The target was a DivIVA domain-containing protein from Micromonospora.

Target sequence: MTIRNGTAYPSLLPWQVGERRFKPAGLGRRGLDPAEVYAFLDRVAVDFAAVHAALAASRREVALARLALVRSSREATR

Starting minibinder sequence: SKRELIRAYRSLISAVSDVIDELREVEDELAKSGDEEARAIREILRRRREQLEAIKRSLEENLEALESS

Folding the sequences together gives this model.
Amino acid sequence: MTIRNGTAYPSLLPWQVGERRFKPAGLGRRGLDPAEVYAFLDRVAVDFAAVHAALAASRREVALARLALVRSSREATR
Amino acid sequence: SKRELIRAYRSLISAVSDVIDELREVEDELAKSGDEEARAIREILRRRREQLEAIKRSLEENLEALESS
């Protein structure tokens, strides 16, 4: 049983775009809510930035590992 | 636009996939060495690869939802 609160809430998972569909304009409710649109786009931007940071870190780790392999190979063939 | 967002997701998924593949290649080369330092480095790369694989799954789920809307 999940206890609902702002910190235990799985809000860090990317919510489905289908859940972020804009409501039909003009019919039983207010039209498009700009605040909801901007909040969604802001979360996407934050997620993309985190992915780019993870990629940069990973590329750096690969580069360092490859250098270690080259040094090991040169020592083995001395 | 939605189309631009779909392109952005696809671009990130492709980039993540390329790095995952590169990590696998280096992990495989380190496995051939057998020495203690190579094993330690391989473990670090394995953890990073698993993190990226989880990120890729999340991006794919979000792309699917976006394309279905």
């Amino acid at each position: 049983m999940t206890i609902r609160n702002g910190t235990a809430y799985p809000s860090l998972l990317p919510w489905q775009v289908g859940e972020r569909r804009f409501k039909p304009a003009g019919l039983g409710r207010r039209g498009l809510d700009p605040a909801e649109v901007y909040a969604f786009l802001d979360r996407v931007a934050v997620d993309f930035a985190a992915v780019h940071a993870a990629l940069a870190a990973s590329r750096r780790e690969v580069a360092l590992a490859r250098l270690a392999l080259v040094r090991s190979s040169r020592e083995a063939t001395r | 636009s939605k189309r631009e967002l779909i392109r952005a997701y696809r671009s990130l998924i492709s980039a993540v996939s390329d790095v995952i593949d590169e990590l696998r290649e280096v992990e495989d080369e380190l496995a051939k060495s057998g020495d203690e330092e190579a094993r330690a480095i391989r473990e670090i790369l394995r953890r990073r690869r698993e993190q990226l694989e989880a990120i890729k799954r999340s991006l794919e789920e979000n792309l699917e939802a976006l394309e279905s809307s």

All structures and binding effects described here were computed, and none has been checked by experiment.

The first trial changed binder Leu5 to Met and Leu30 to Phe, at opposite ends of the first helix, where the leucines lay against target Phe48 and Leu69, respectively. Predicted binding was greatly reduced. The variant could not be placed reliably on the target, so it was unclear whether the flexible methionine, the bulky ring or both were responsible.

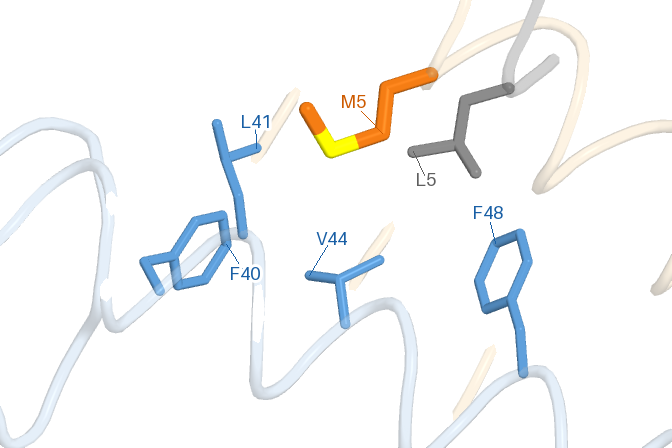
Leu5 to Met near target Phe40 and Phe48, with the old side chain gray, the new one orange and target residues blue. Throughout, dashed lines are the polar contacts of just the one model drawn; some don't hold up in repeat predictions, and the text doesn't count them.

Trial 2 made three substitutions in the binder's second helix: Arg48 to Gly, Ile55 to His and Leu66 to Ile. Arg48 had touched target Ser58 and formed a salt bridge with target Glu61, Ile55 had met target Val51, and Leu66 had no regular partner. The variant came out ahead in the prediction and became the parent, the design on which further substitutions were made. His55 reached target Ala50 as well as Val51, while Gly48 and Ile66 only grazed target Ser58 and Phe40. Binder Leu5 left target Phe48, but binder Ile44 gained target Glu61, and binder Leu52 gained target Ala54 and Leu55. Removing the long arginine may have let the helices settle together, though no substitution was tested alone.

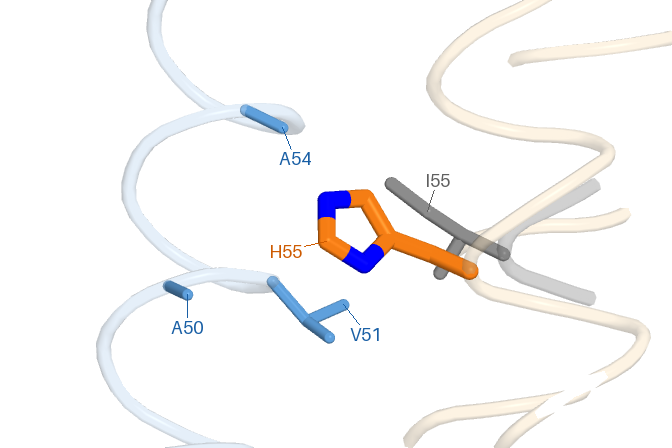
Ile55 to His beside target Ala50, Val51 and Ala54.

Next came Ser14 to Ala, Val26 to Ala and Asn62 to Asp. In the parent, Ser14 made no lasting contact, Val26 rested against target Arg66, and Asn62 brushed target Asp47. The modelled interaction got much weaker, with no dependable binding arrangement. Lost packing at position 26 or repulsion between the two aspartates could have contributed.

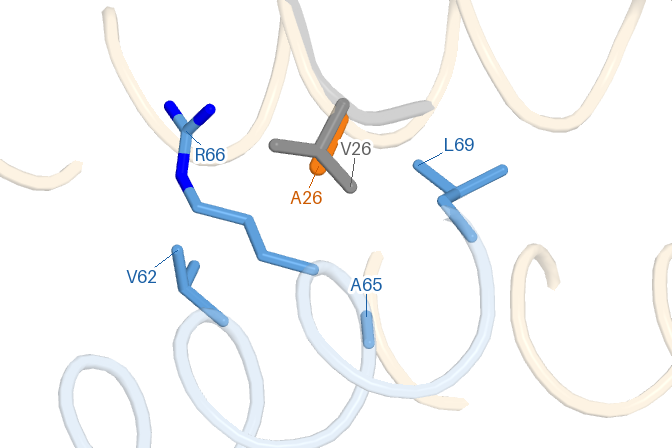
Val26 to Ala, overlaid on the parent's pose, with target Val62, Arg66 and Leu69.

In trial 4, binder Leu45, which lay against target Glu61 from the second helix, was changed to Tyr. This was a far poorer predicted binder. Its contacts could not be assigned, but a large, rigid ring may not fit where leucine sat between the helices.

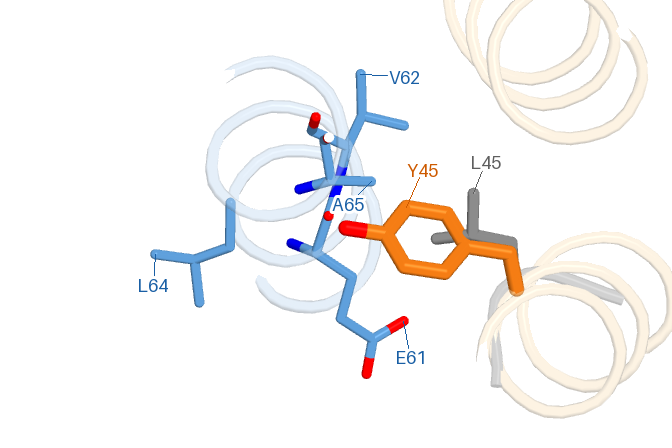
Leu45 to Tyr, overlaid on the parent's pose, with target Glu61, Val62 and Ala65.

Leu12 to Gln, in trial 5, altered a first-helix residue nestled among target Phe48, Val51 and His52. The variant fell far behind in the prediction and had no well-defined position on the target. A polar amide would probably give up water in this largely hydrophobic patch without finding good replacement hydrogen bonds.

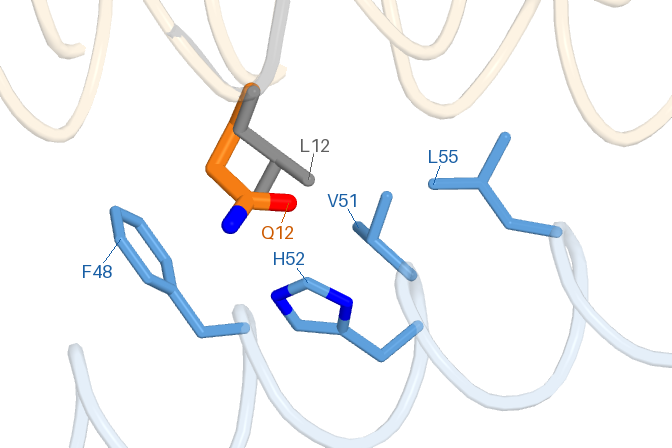
Leu12 to Gln, overlaid on the parent's pose, among target Phe48, Val51 and His52.

Trial 6 combined Ala8 to Ser, Glu37 to Asp and Leu45 to Tyr. Binder Ala8 had touched target Phe48 and Leu45 target Glu61, while Glu37 had no steady partner. Predicted binding dropped sharply, and the docking was uncertain. The tyrosine had done as much alone, so little could be learned about the other two.

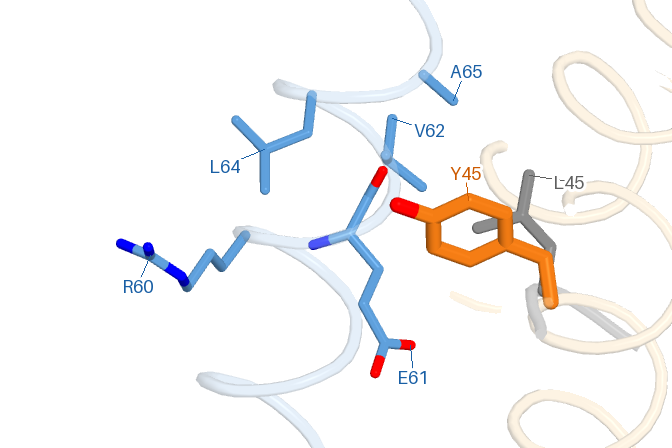
Leu45 to Tyr, superposed on the parent's pose, near target Arg60, Glu61 and Ala65.

The seventh trial brought together Leu5 to Met, Leu12 to Gln and Leu59 to Tyr. In the parent, Leu5 met target Phe40, while Leu12 and Leu59 converged from the two helices on target Phe48 and Val51, with Leu12 also reaching target His52. The result was far inferior by the score and gave no trustworthy complex. Gln12 could have accounted for that by itself, leaving the effects of Met5 and Tyr59 unresolved.

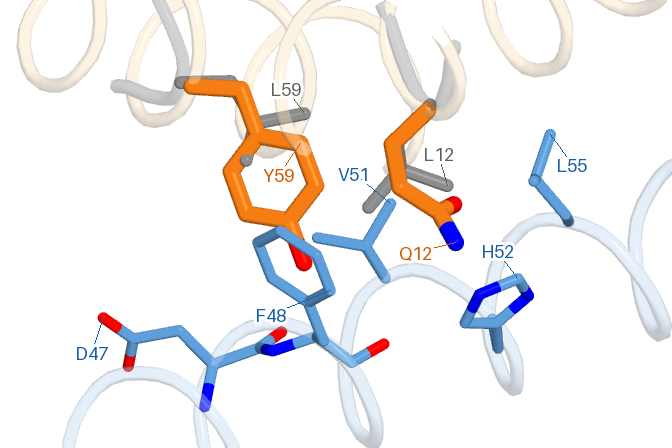
Leu12 to Gln and Leu59 to Tyr, overlaid on the parent's pose, around target Phe48 and Val51.

Trial 8 changed Leu5 to Pro, Val16 to Thr and Glu37 to Ala. The binder's leucine had contacted target Phe40 and its valine target Leu55, whereas the glutamate had no persistent contact. The modelled interaction became much weaker, and its geometry was unreliable. Proline can disrupt a helix, and threonine would put a hydroxyl against a hydrophobic partner, so either was a plausible cause.

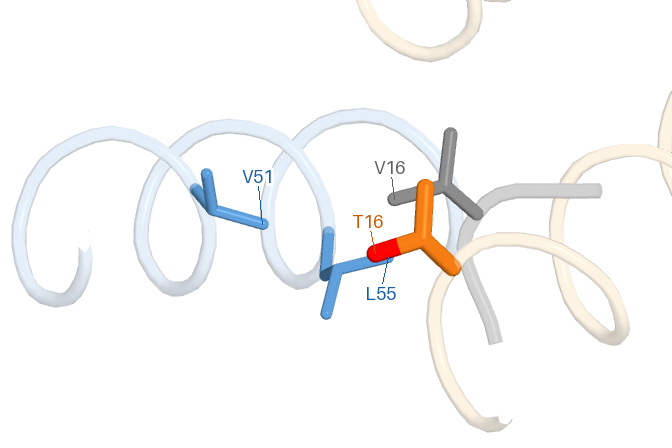
Val16 to Thr beside target Val51 and Leu55.

Glu25 to Gln and Gln51 to Thr followed in trial 9, at binder positions that only skimmed target Arg66 and Ala54, respectively. Predicted binding improved, and both substitutions were carried forward. The new side chains touched the same partners just as lightly, so the contacts did not explain the gain.

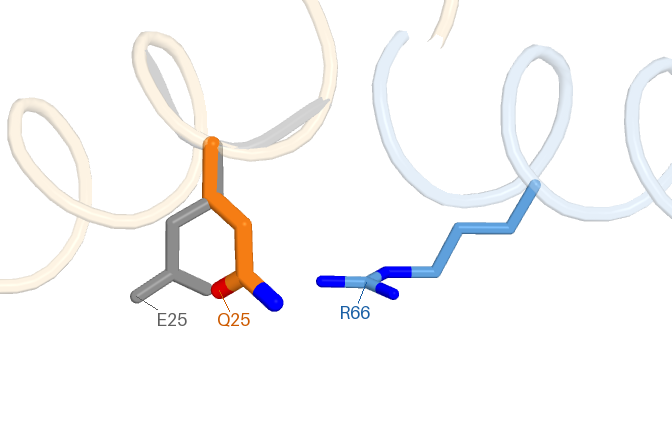
Glu25 to Gln near target Arg66, with the old binder overlaid on the new pose.

Trial 10 introduced Glu4 to Tyr, Tyr9 to Trp and Leu30 to Tyr along the binder's first helix. Glu4 had no regular partner, Tyr9 lay across target Val44 and Phe48, and Leu30 met target Leu69. The variant came out far behind in the prediction, without a convincing placement. Larger rings at positions 9 and 30 may have crowded the interface, but their effects could not be separated.

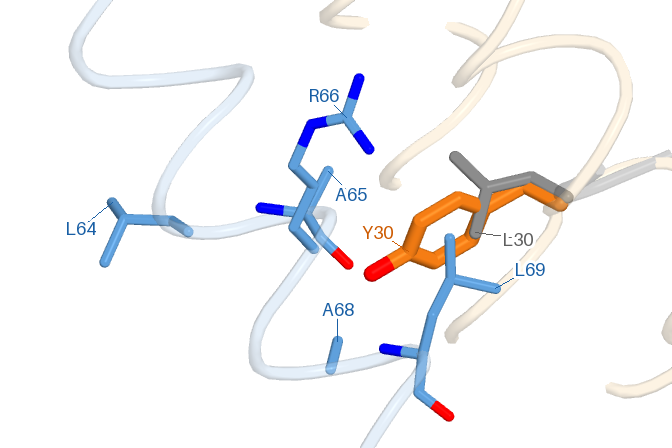
Leu30 to Tyr, overlaid on the parent's pose, near target Ala65, Ala68 and Leu69.

Trial 11 changed binder Leu12 to Glu, again at the site formed by target Phe48, Val51 and His52. Predicted binding was greatly reduced, and no clear binding mode emerged. Burying a carboxylate is costly, and together with the glutamine result this suggested that the site needed a hydrophobic side chain.

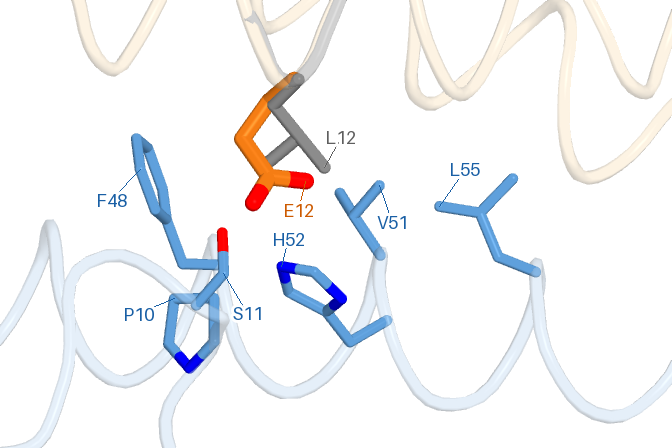
Leu12 to Glu, overlaid on the parent's pose, among target Phe48, Val51 and His52.

Val16 to Ile, the twelfth trial, added one carbon where the binder's first helix met target Leu55. It gave a much poorer predicted binder, whose position on the target was uncertain. Since both residues are hydrophobic and beta-branched, a tight limit on space was a possible reason.

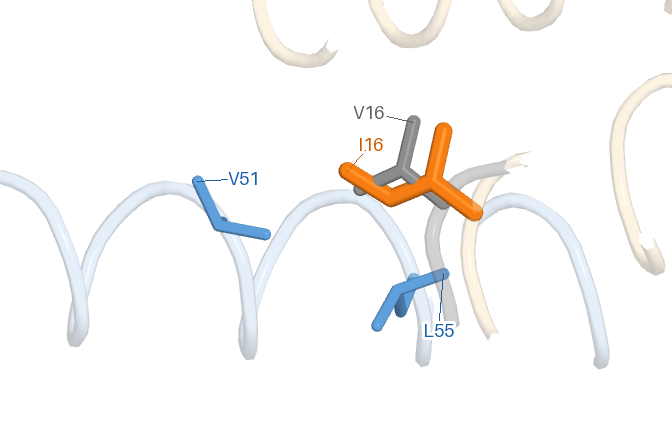
Val16 to Ile beside target Val51 and Leu55.

Trial 13 comprised Glu22 to Met, Ile44 to Trp and Gly48 to Val. Binder Glu22 had touched target Val62 and paired with the charge of target Arg66, Ile44 had leaned on target Glu61, and Gly48 had grazed target Ser58. The modelled interaction weakened greatly, leaving no reliable contacts to inspect. Methionine could not keep the salt bridge, and added bulk at positions 44 and 48 might have held the helices apart.

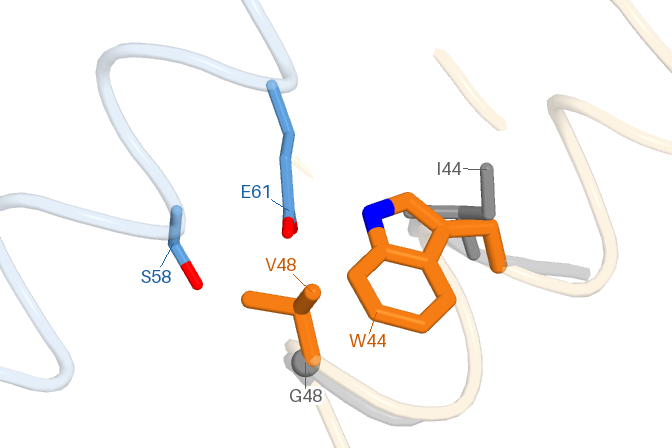
Ile44 to Trp and Gly48 to Val, overlaid on the parent's pose, opposite target Ser58 and Glu61.

In trial 14 the substitution was Ala15 to Glu, at a first-helix position just within reach of target Leu55 and Arg59. The modelled interaction got stronger, and this variant became the parent. Glu15 lay against both residues and formed a salt bridge with the arginine, while binder Leu23 picked up target Ser58. Glutamate probably suited the site because its methylenes could cover the leucine while its carboxylate met a positive charge.

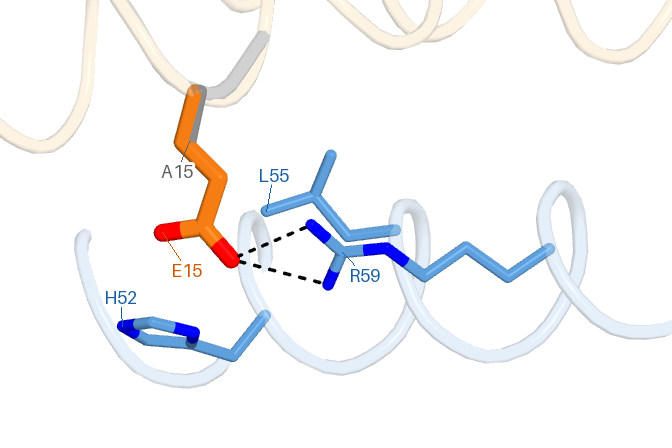
Ala15 to Glu with target Leu55 and Arg59, the old binder overlaid on the new pose.

Trial 15 paired Asp28 to Glu with Arg42 to Val, one on each binder helix and neither in sustained contact with the target. Predicted binding was essentially unchanged, and the parent was kept. The new residues also stayed out of the interface, which probably explained the indifference.

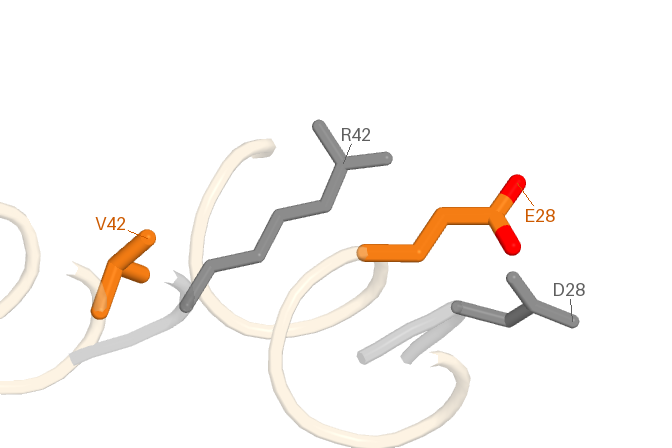
Asp28 to Glu and Arg42 to Val, with no target residue near enough to draw.

Binder Val26, which rested against target Arg66, was changed to Phe in trial 16. By the score, the variant was far inferior. It could not be docked with confidence, perhaps because the ring was too large for the space that valine filled.

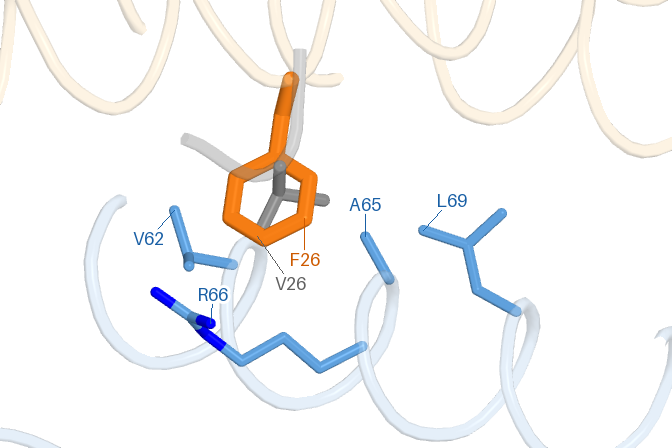
Val26 to Phe, overlaid on the parent's pose, near target Val62, Arg66 and Leu69.

Trial 17 changed Glu43 to Ala, at a second-helix position with no consistent target partner. The variant came out about level in the prediction and was not retained. Alanine made no steady contact either, suggesting that this charge mattered little to the interface.

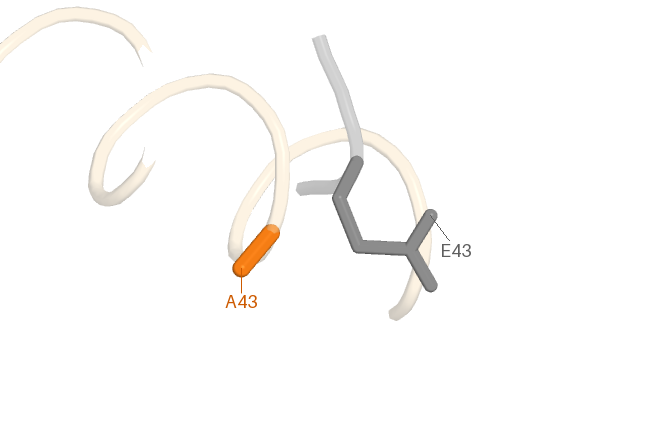
Glu43 to Ala, with no target residue close enough to show.

Trial 18 combined Val26 to Ala, Asp28 to Glu and Leu30 to Thr. Binder Val26 and Leu30 had met target Arg66 and Leu69, respectively, while Asp28 lay outside the interface. Predicted binding was reduced, and the parent stood. The binder shifted, bringing Ala26 against target Val62 while Thr30 kept target Leu69. Binder Glu22 lost its contact with target Val62 and its salt bridge to target Arg66, which paired instead with binder Glu29 as that residue left target Leu69. The smaller side chains at positions 26 and 30 probably let the helix slip, since Glu28 had been tolerated in trial 15.

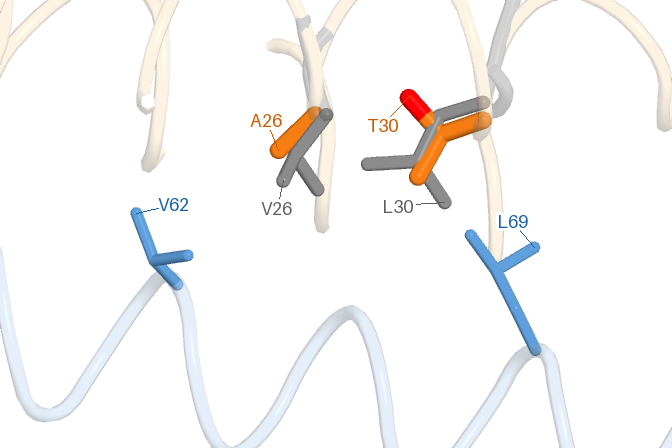
Val26 to Ala and Leu30 to Thr with target Val62 and Leu69, the old binder overlaid on the new pose.

The best design was therefore the one from trial 14, a far better predicted binder than the start, with a confidently modelled interface. It carried Ala15 to Glu, Glu25 to Gln, Arg48 to Gly, Gln51 to Thr, Ile55 to His and Leu66 to Ile.

Final sequence: SKRELIRAYRSLISEVSDVIDELRQVEDELAKSGDEEARAIREILRRGRETLEAHKRSLEENLEAIESS

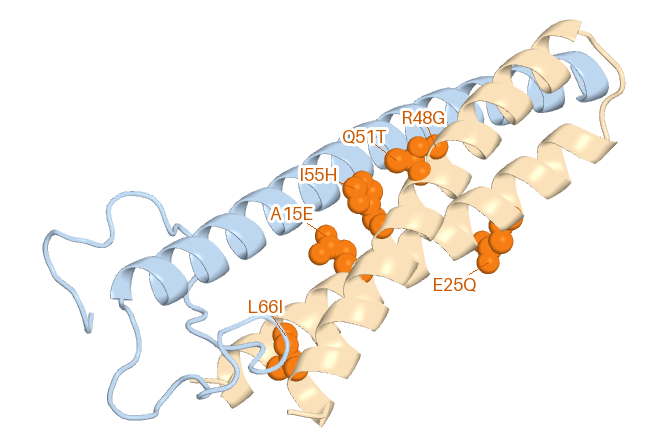
The whole final complex, with the target pale blue, the binder pale orange and side chains that differ from the start as orange spheres.

The predictions favored two binder helices laying a closely fitted, mostly hydrophobic face along the target helix from Phe40 to Leu69. The clearest preferences were for a nonpolar residue at binder position 12, against target Phe48, Val51 and His52, and for modest aliphatic side chains further along: Val16 against target Leu55, Val26 against target Arg66, and Leu45 against target Glu61, Val62 and Ala65. Binder Ala8, Tyr9 and Leu59 also surrounded target Phe48, and Leu30 covered target Leu69, though these were only varied in combination. The same caution applied to the small Gly48 and to His55.

Beside that face, the models favored glutamates that could reach the target's arginines, with Glu15 pairing with target Arg59 and, on less direct evidence, Glu22 with target Arg66. They disfavored polar or charged residues at binder position 12, aromatic rings at 26 and 45, and even one extra carbon at 16, while substitutions outside the interface at 28, 42 and 43 made little difference.